# Interface requirements of a minibinder against a Vulcanisaeta LTD domain-containing protein

The target sequence, from a Vulcanisaeta LTD domain-containing protein: MSCSVYLDRRAFSRGEPIYITLINLGNTPVMIGSWQIIDANGRVIYSIEPPQITISPSSSFVVVWFQLDNDGKPIDKGRYRVVWQPMVDGSTLECFSEFFDVL

The starting design, a 74-residue minibinder: MSLEERLREVAPRIIEIARRFLRERGMEDYFDKLKRSGFAENIFVYAEDGRIIVHSNLLPEDLKEEIERELGLR

In silico complex, binder last:
């Protein structure tokens, strides 16, 4: 509830860049933390170490995913979602996007 | 327009500026490397003064300056 992960669409063509927005809905600054792409079975297909960046309440941070897994291989069509883990005072939040389809 | 909306509007432009800049210099292989490991971390940050800041551990400084110049960022 202290963060939101926003996607502007629920379906994307393969290879299309996907823009993912973290929104700080809390009352304190958060360190943006890491984000991951997971498939419909909860398997992590892409994960990246976060930069050391903090955003204020009501602020947003935008990243882009090029539909590559951690080996640089294009992903398969299917159903996925983003999970993002911002940090507050040494604790980790966990916020999910809606599911989206790669067609 | 809110700063959030501005961030979302400029992100695709940053990617295209970087591609063009690197392609013009024969460095398209470096762009592909950034896509795999760097661009996910090199999206701009909202600062307390209302400025959009291009964060980069992996962008060449002249590319960062070009992005800031084209987008009017401080």
């Amino acid at each position: 509830m202290s963060c939101s992960v926003y996607l502007d669409r629920r379906a994307f063509s393969r290879g299309e860049p996907i823009y993912i927005t973290l929104i700080n809905l809390g009352n304190t600054p958060v360190m943006i933390g890491s984000w991951q792409i997971i498939d419909a079975n909860g398997r992590v297909i892409y994960s990246i170490e976060p930069p050391q960046i903090t955003i204020s309440p009501s602020s947003s941070f935008v990243v882009v995913w090029f539909q590559l897994d951690n080996d640089g291989k294009p992903i398969d069509k299917g159903r996925y979602r983003v999970v993002w883990q911002p940090m507050v005072d040494g604790s980790t939040l966990e916020c999910f996007s809606e599911f989206f389809d790669v067609l | 327009m809110s700063l959030e909306e501005r961030l979302r509007e400029v992100a695709p432009r940053i990617i295209e500026i970087a591609r063009r800049f690197l392609r013009e210099r024969g460095m398209e292989d470096y762009f592909d490397k950034l896509k795999r490991s760097g661009f996910a971390e090199n999206i701009f940050v909202y600062a307390e003064d209302g400025r959009i800041i291009v964060h980069s551990n992996l962008l060449p400084e002249d590319l960062k300056e070009e992005i800031e110049r084209e987008l009017g960022l401080r």

The site consists largely of β-strands. It includes the target strand from S59 to V64, hydrophobic residues such as Y19, W35, I48 and F66, and polar loop residues such as D8, N70 and D71.

Every structure and outcome here is computed, and none is measured in an experiment. Each step mutates the template, meaning the best design so far, and is compared with it. The first template is the starting design, which cannot be placed reliably on the target.

## Step 1: E41K + Y46V

If E41K + Y46V is introduced, the predicted result is weaker binding. The pair reverses a charge in binder helix 3 and removes an aromatic ring from strand 1. Neither design has a dependable pose, so contacts cannot explain the loss.

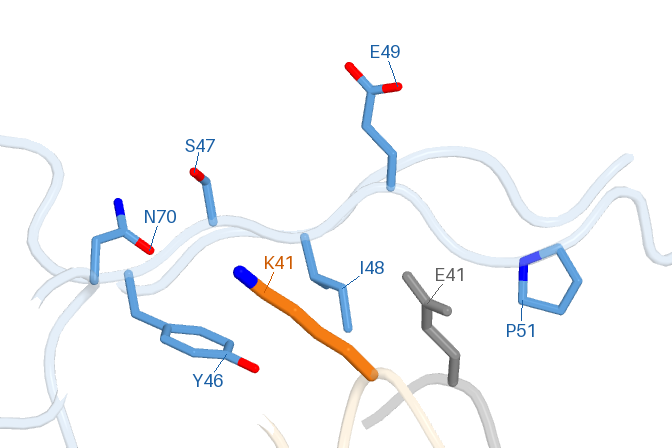
E41K near target I48, E49 and P51, with the old side chain gray, the new one orange and target residues blue. Each close-up shows one of several predicted models, with close polar atoms joined by dashes; the discussion ignores those that don't recur across predictions.

## Step 2: A11T + A40I

Modelling suggests that A11T + A40I has little effect on recognition of the target. Two alanines, in binder helices 1 and 3, become larger, β-branched residues. The binder's placement remains uncertain, and neither mutation is kept.

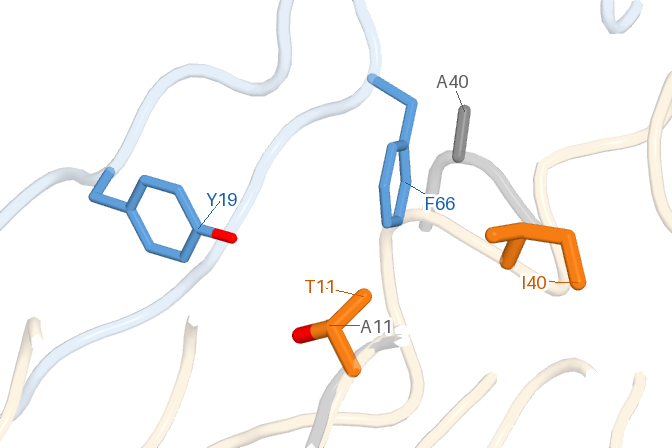
A11T + A40I with target Y19 and F66, the old binder laid onto the new pose.

## Step 3: I43W + V45Y

The binder is altered by I43W + V45Y, and its predicted grip loosens. Bulky aromatics replace two side chains well suited to strand 1. Crowding is a possible cause, though there is no trustworthy pose to confirm it.

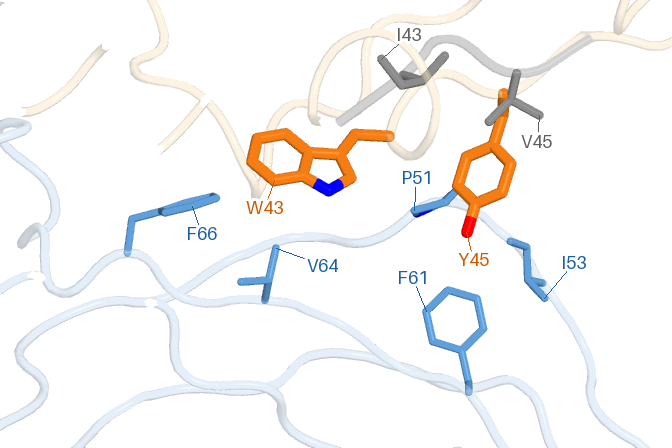
I43W + V45Y with target P51, F61 and F66, the old binder laid onto the new pose.

## Step 4: K35V + Y46L

Taken as a pair, K35V + Y46L appears to disfavor modelled binding. Binder helix 2 trades lysine for valine, generally a poorer helix former, and strand 1 again loses its tyrosine. The interface is too uncertain to apportion the loss.

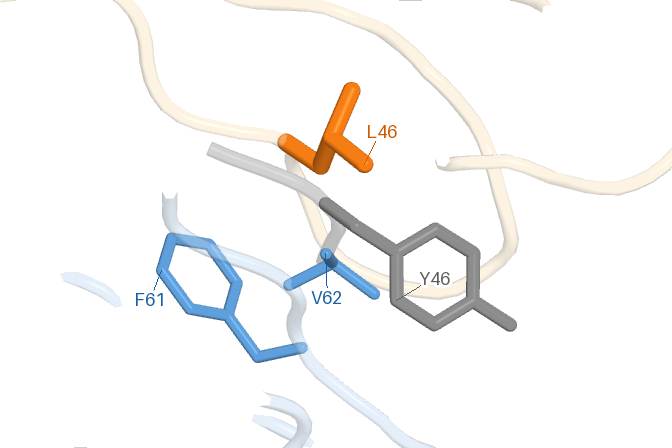
Y46L with target F61 and V62.

## Step 5: R8Y + K35Y

R8Y + K35Y is predicted to render the binder less potent. Tyrosines replace positive charges in binder helices 1 and 2, but their partners on the target cannot be established.

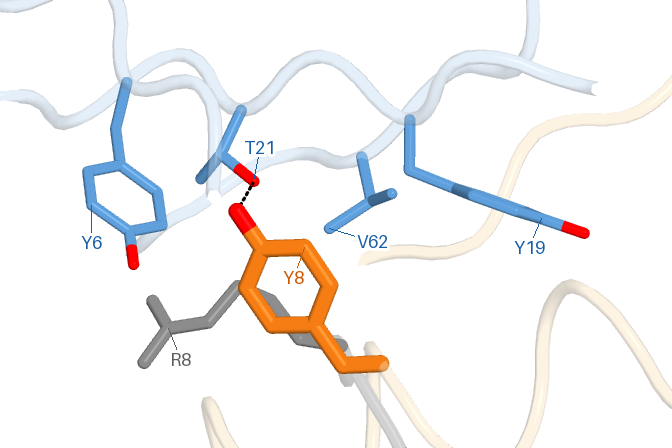
R8Y with target Y6, Y19, T21 and V62.

## Step 6: L7R + F44H

If L7R + F44H is introduced, binding is expected to suffer. Hydrophobic side chains in binder helix 1 and strand 1 give way to polar ones, again without a settled pose. The starting design remains the template.

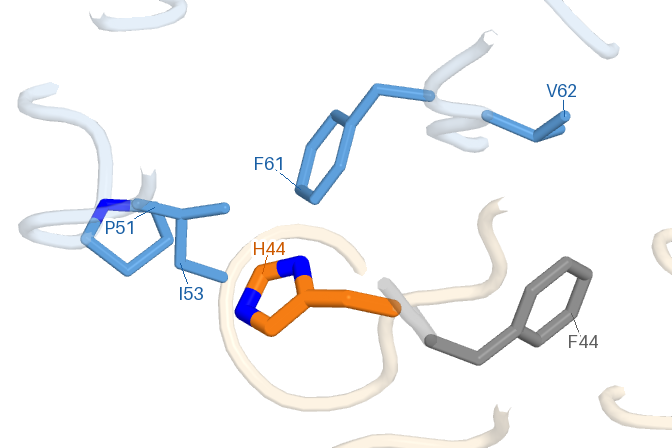
F44H with target P51, I53 and F61.

## Step 7: P12R

Modelling suggests that P12R greatly enhances recognition of the target. The binder now adopts a well-defined pose, with R12 of helix 1 lying against target Y19.

Proline lacks the backbone amide hydrogen that helical hydrogen bonding requires, so its removal probably steadies the helix. Arginine also supplies a long side chain suited to an aromatic face, and both effects may contribute. This variant becomes the template.

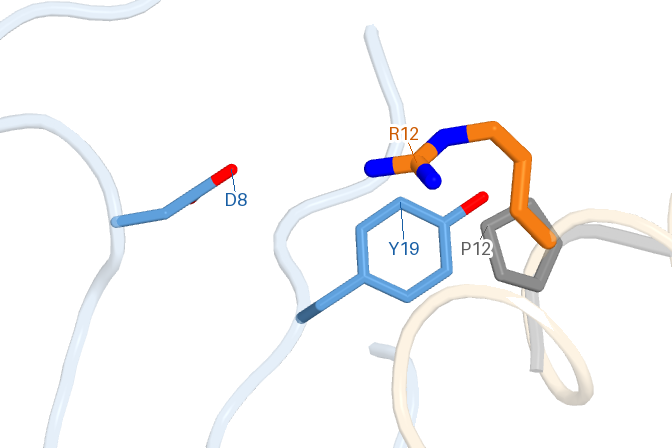
P12R with target D8 and Y19.

## Step 8: F44W

The binder is altered by F44W, and its predicted grip stays much as it was. On binder strand 1, F44 meets target P51, F61 and V63. Tryptophan keeps the first two, while binder R8 gains contact with target Y6. This hydrophobic patch seems to accept either aromatic, and the template keeps F44.

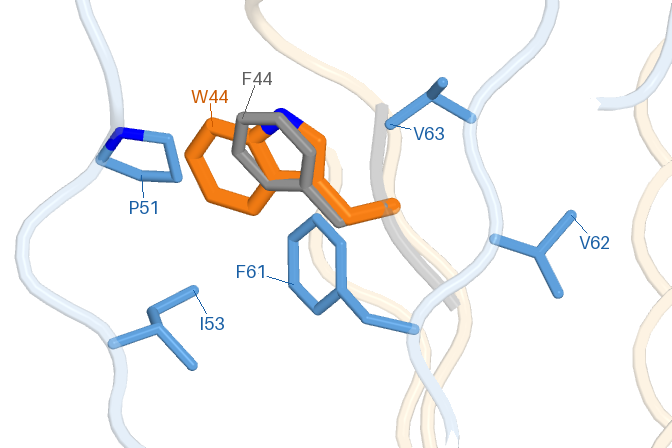
F44W with target P51, F61 and V63.

## Step 9: A11M + S37N

Taken together, A11M + S37N appears to favor modelled binding. In helix 1, binder A11 reaches only target Y19, whereas the longer, flexible methionine also reaches V62, V63 and V64. Binder loop residue 37 only grazes target Y46 in either form. Among other rearrangements, binder R36 leaves target L68 for N70 and D71.

The added hydrophobic packing makes M11 the likelier contributor, although it is not tested alone. Both mutations enter the template.

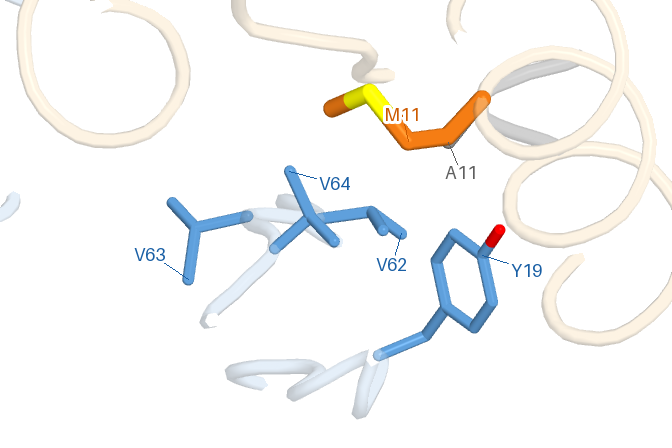
A11M with target Y19, V62, V63 and V64.

## Step 10: A40E

A40E is predicted to render the binder far less potent. In helix 3, A40 rests on target W35, while glutamate additionally meets target Y46, I48, V64 and W65. Elsewhere, binder R8 loses its salt bridge to target D8. The wider contact probably comes at the cost of burying a charge among hydrophobic residues, and alanine stays.

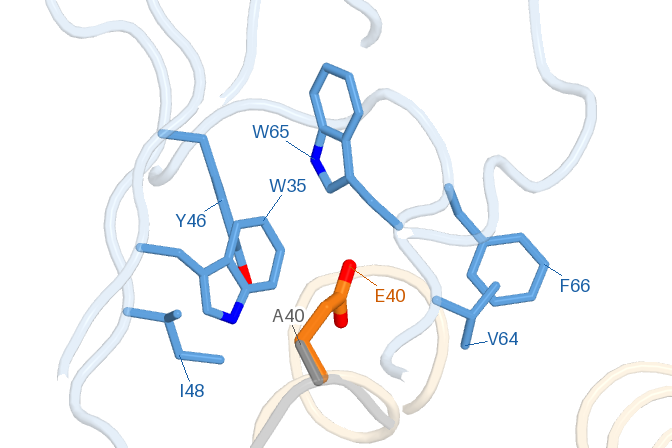
A40E with target W35, Y46, I48 and V64.

## Step 11: R12F + V45Y

If R12F + V45Y is introduced, the prediction is a severe impairment of binding. Binder F12 only brushes target Y19, against which arginine lay. Y45 reaches target I53, I55 and F61, but the backbone hydrogen bond from binder V45 to target V62 disappears and the pose shifts. Disturbed strand pairing is a plausible cause, though R12F may share responsibility. Neither is kept.

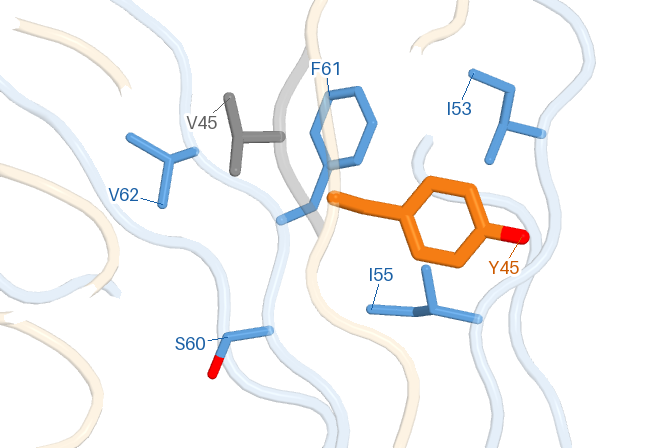
V45Y with target I53, I55, F61 and V62.

## Step 12: L7A + Y46H

Modelling suggests that L7A + Y46H enhances recognition of the target. In helix 1, binder L7 contacts target S60 and V62, whereas alanine scarcely reaches V62. In strand 1, histidine keeps the tyrosine's contacts with target I55 and F61 but gives up I53.

Meanwhile, binder R8 shifts its packing from target D8 and Y19 to Y6 and V62, and hydrogen-bonds to T21. The smaller side chains may let the binder settle more favorably, but their effects cannot be separated. Both join the template.

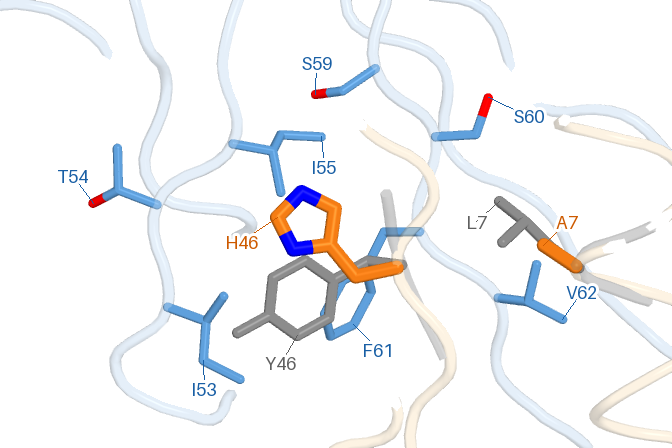
L7A + Y46H with target I55, S60, F61 and V62.

## Step 13: I15Q + H55N

The binder is altered by I15Q + H55N, which loosens its computed grip. In helix 1, I15 sits against target Y19 and F66; glutamine keeps the F66 contact but meets Y19 through a hydrogen bond. In strand 2, H55 rests on target I53, whereas asparagine finds no lasting partner. The new polar bond apparently fails to repay the lost packing, and the template stands.

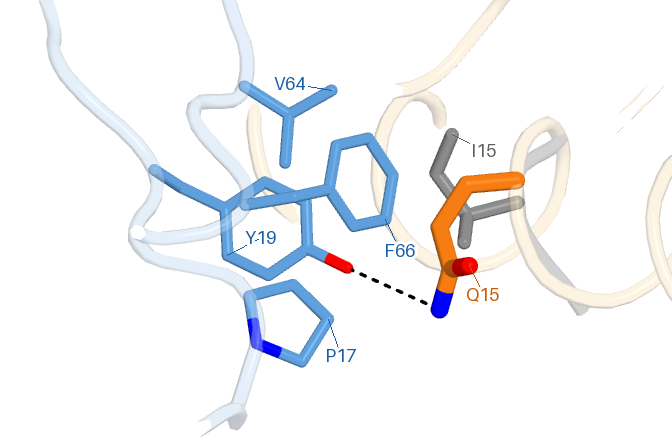
I15Q with target Y19, V64 and F66.

## Step 14: F39N + F44R

In combination, F39N + F44R appears to disfavor modelled binding strongly. Binder F39, in helix 3, contacts target F66, which asparagine fails to hold. R44 stays against target P51 and F61 but loses V63, and it brings a charge to a nonpolar patch. Either lost ring could account for the decline, and both phenylalanines are retained.

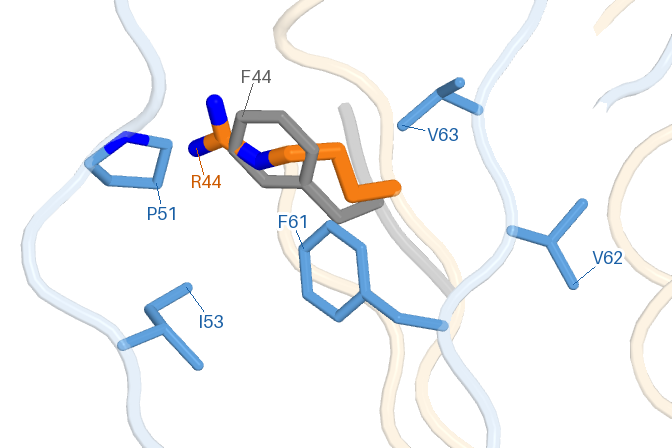
F44R with target P51, F61 and V63.

## Step 15: E4Q + H46Y

E4Q + H46Y is expected to render the binder less potent. In helix 1, E4 lies against target T21 and I23; glutamine keeps I23 and hydrogen-bonds to S60. The restored binder tyrosine keeps target F61 but exchanges I55 for I53, and binder E48 loses its hydrogen bond to target S56. The result fits a preference for histidine, although E4Q confounds the comparison. The template is unchanged.

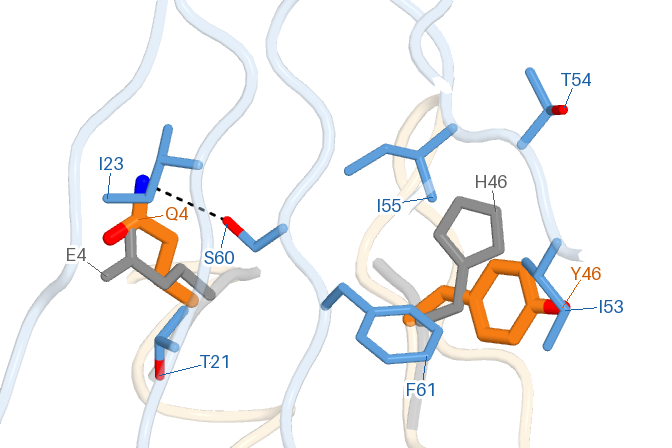
E4Q + H46Y with target I23, I53, S60 and F61.

## Step 16: I43D + V45I

If I43D + V45I is introduced, predicted binding falls sharply. Binder I43 only skims target V62, while V45 pairs with its backbone. Neither replacement holds a steady contact, the pose shifts, and binder R12 loses a salt bridge to target D8. Aspartate is a poor strand former and may unsettle strand 1, though the extra bulk at position 45 could also matter. Both are discarded.

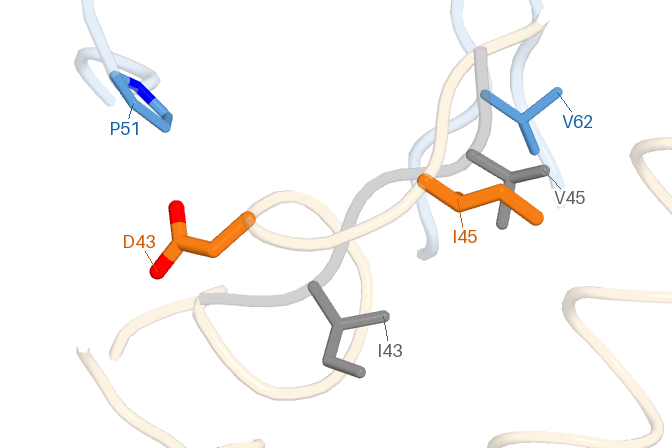
I43D + V45I with target P51 and V62.

## Step 17: R8F + A47T

Modelling suggests that R8F + A47T hinders recognition of the target. Binder R8 lies along target Y6 and V62, forms a salt bridge with D8 and hydrogen-bonds to T21. Phenylalanine contacts target D8 and Y19 but can make neither polar interaction.

On strand 1, T47 preserves the alanine's backbone pairing with target S60 and adds hydrogen bonds to S59 and S60. Losing the arginine therefore seems the likelier cause, and neither mutation is kept.

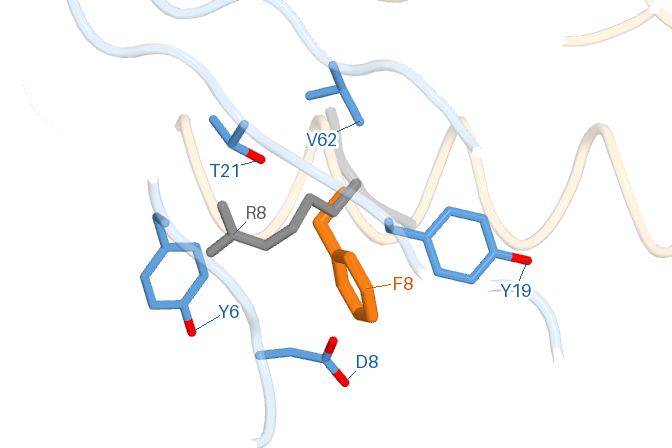
R8F with target Y6, D8, Y19 and T21.

## Step 18: F44P

The binder is altered by F44P, and its predicted grip is greatly loosened. Proline retains none of the phenylalanine's contacts with target P51, F61 and V63, and binder E4 and R12 lose interactions too. Besides removing the aromatic ring, proline probably distorts strand 1 beside the point where it pairs with the target. F44 stays.

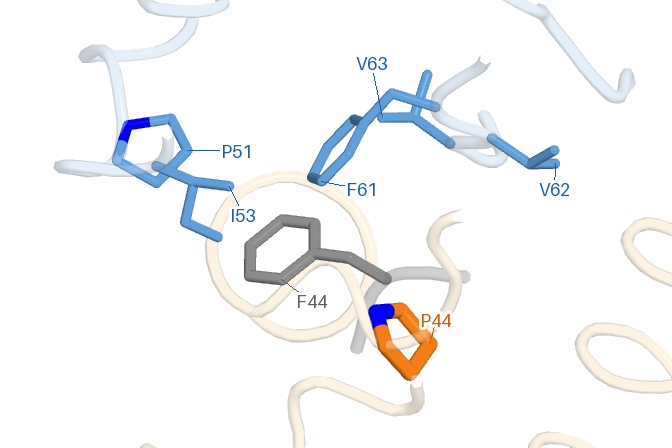
F44P with target P51, F61 and V63.

## Step 19: E4D + N37Y

As a pair, E4D + N37Y appears roughly neutral for modelled binding. The shorter D4 gives up packing against target T21 and I23, and only grazes I23 and S60. Binder Y37 settles against target Y46 and I48, which asparagine hardly reached, and hydrogen-bonds to N70. A gain may offset a loss, or both may matter little. The template is retained.

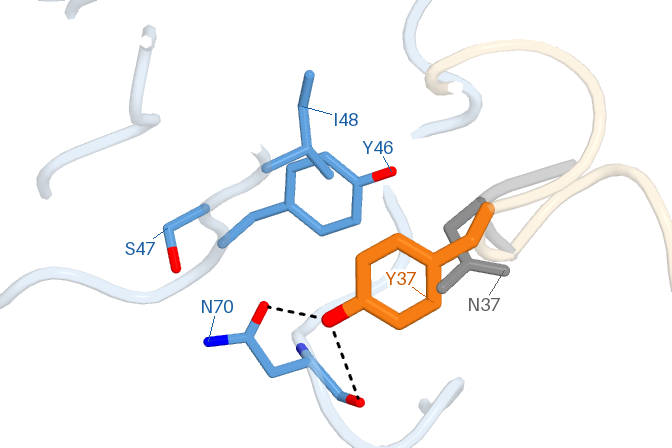
N37Y with target Y46, I48 and N70.

## The best design and what the target favors

The best design carries L7A + A11M + P12R + S37N + Y46H. It ranks far above the starting design, and its interface is predicted with confidence.

Its sequence: MSLEERAREVMRRIIEIARRFLRERGMEDYFDKLKRNGFAENIFVHAEDGRIIVHSNLLPEDLKEEIERELGLR

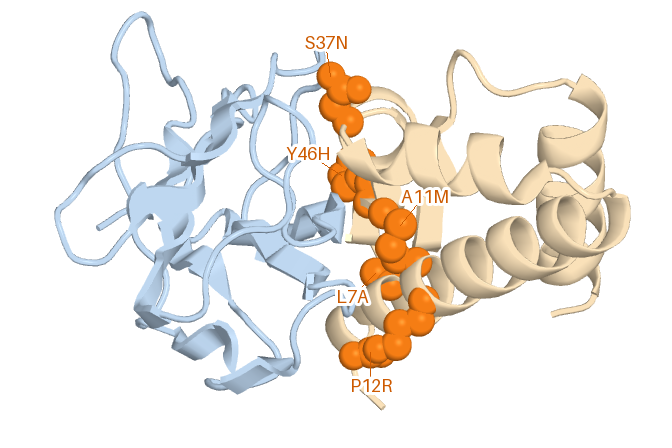
The final complex, with the target pale blue, the binder pale orange and the side chains that differ from the start as orange spheres.

The predictions favor a binder whose strand 1 pairs with the target, joining the backbones of V45 and A47 to target V62 and S60. Position 44 is best served by a hydrophobic aromatic, phenylalanine or tryptophan, over target P51 and F61. Histidine at 46 is favored beside target I55 and F61, although that evidence comes from paired mutations.

In helix 1, they favor arginine at 8 and 12 near target D8, methionine at 11 across target Y19 and V62 to V64, and isoleucine at 15 against target Y19 and F66. Alanine suffices at 7. Binder F31, K35 and F39 also surround target F66, R36 engages the target loop from N70 to G72, and the small, uncharged A40 fits against target W35 and I48.

The clearest things to avoid, each shown by a single mutation, are proline at 12 or 44 and glutamate at 40. Paired mutations also caution against enlarging V45 or placing polar residues at 15, 39, 43 and 44. Extra contacts alone do not ensure better predicted binding, which tends to depend on preserving backbone pairing and matching each side chain to the polarity of the surface it meets.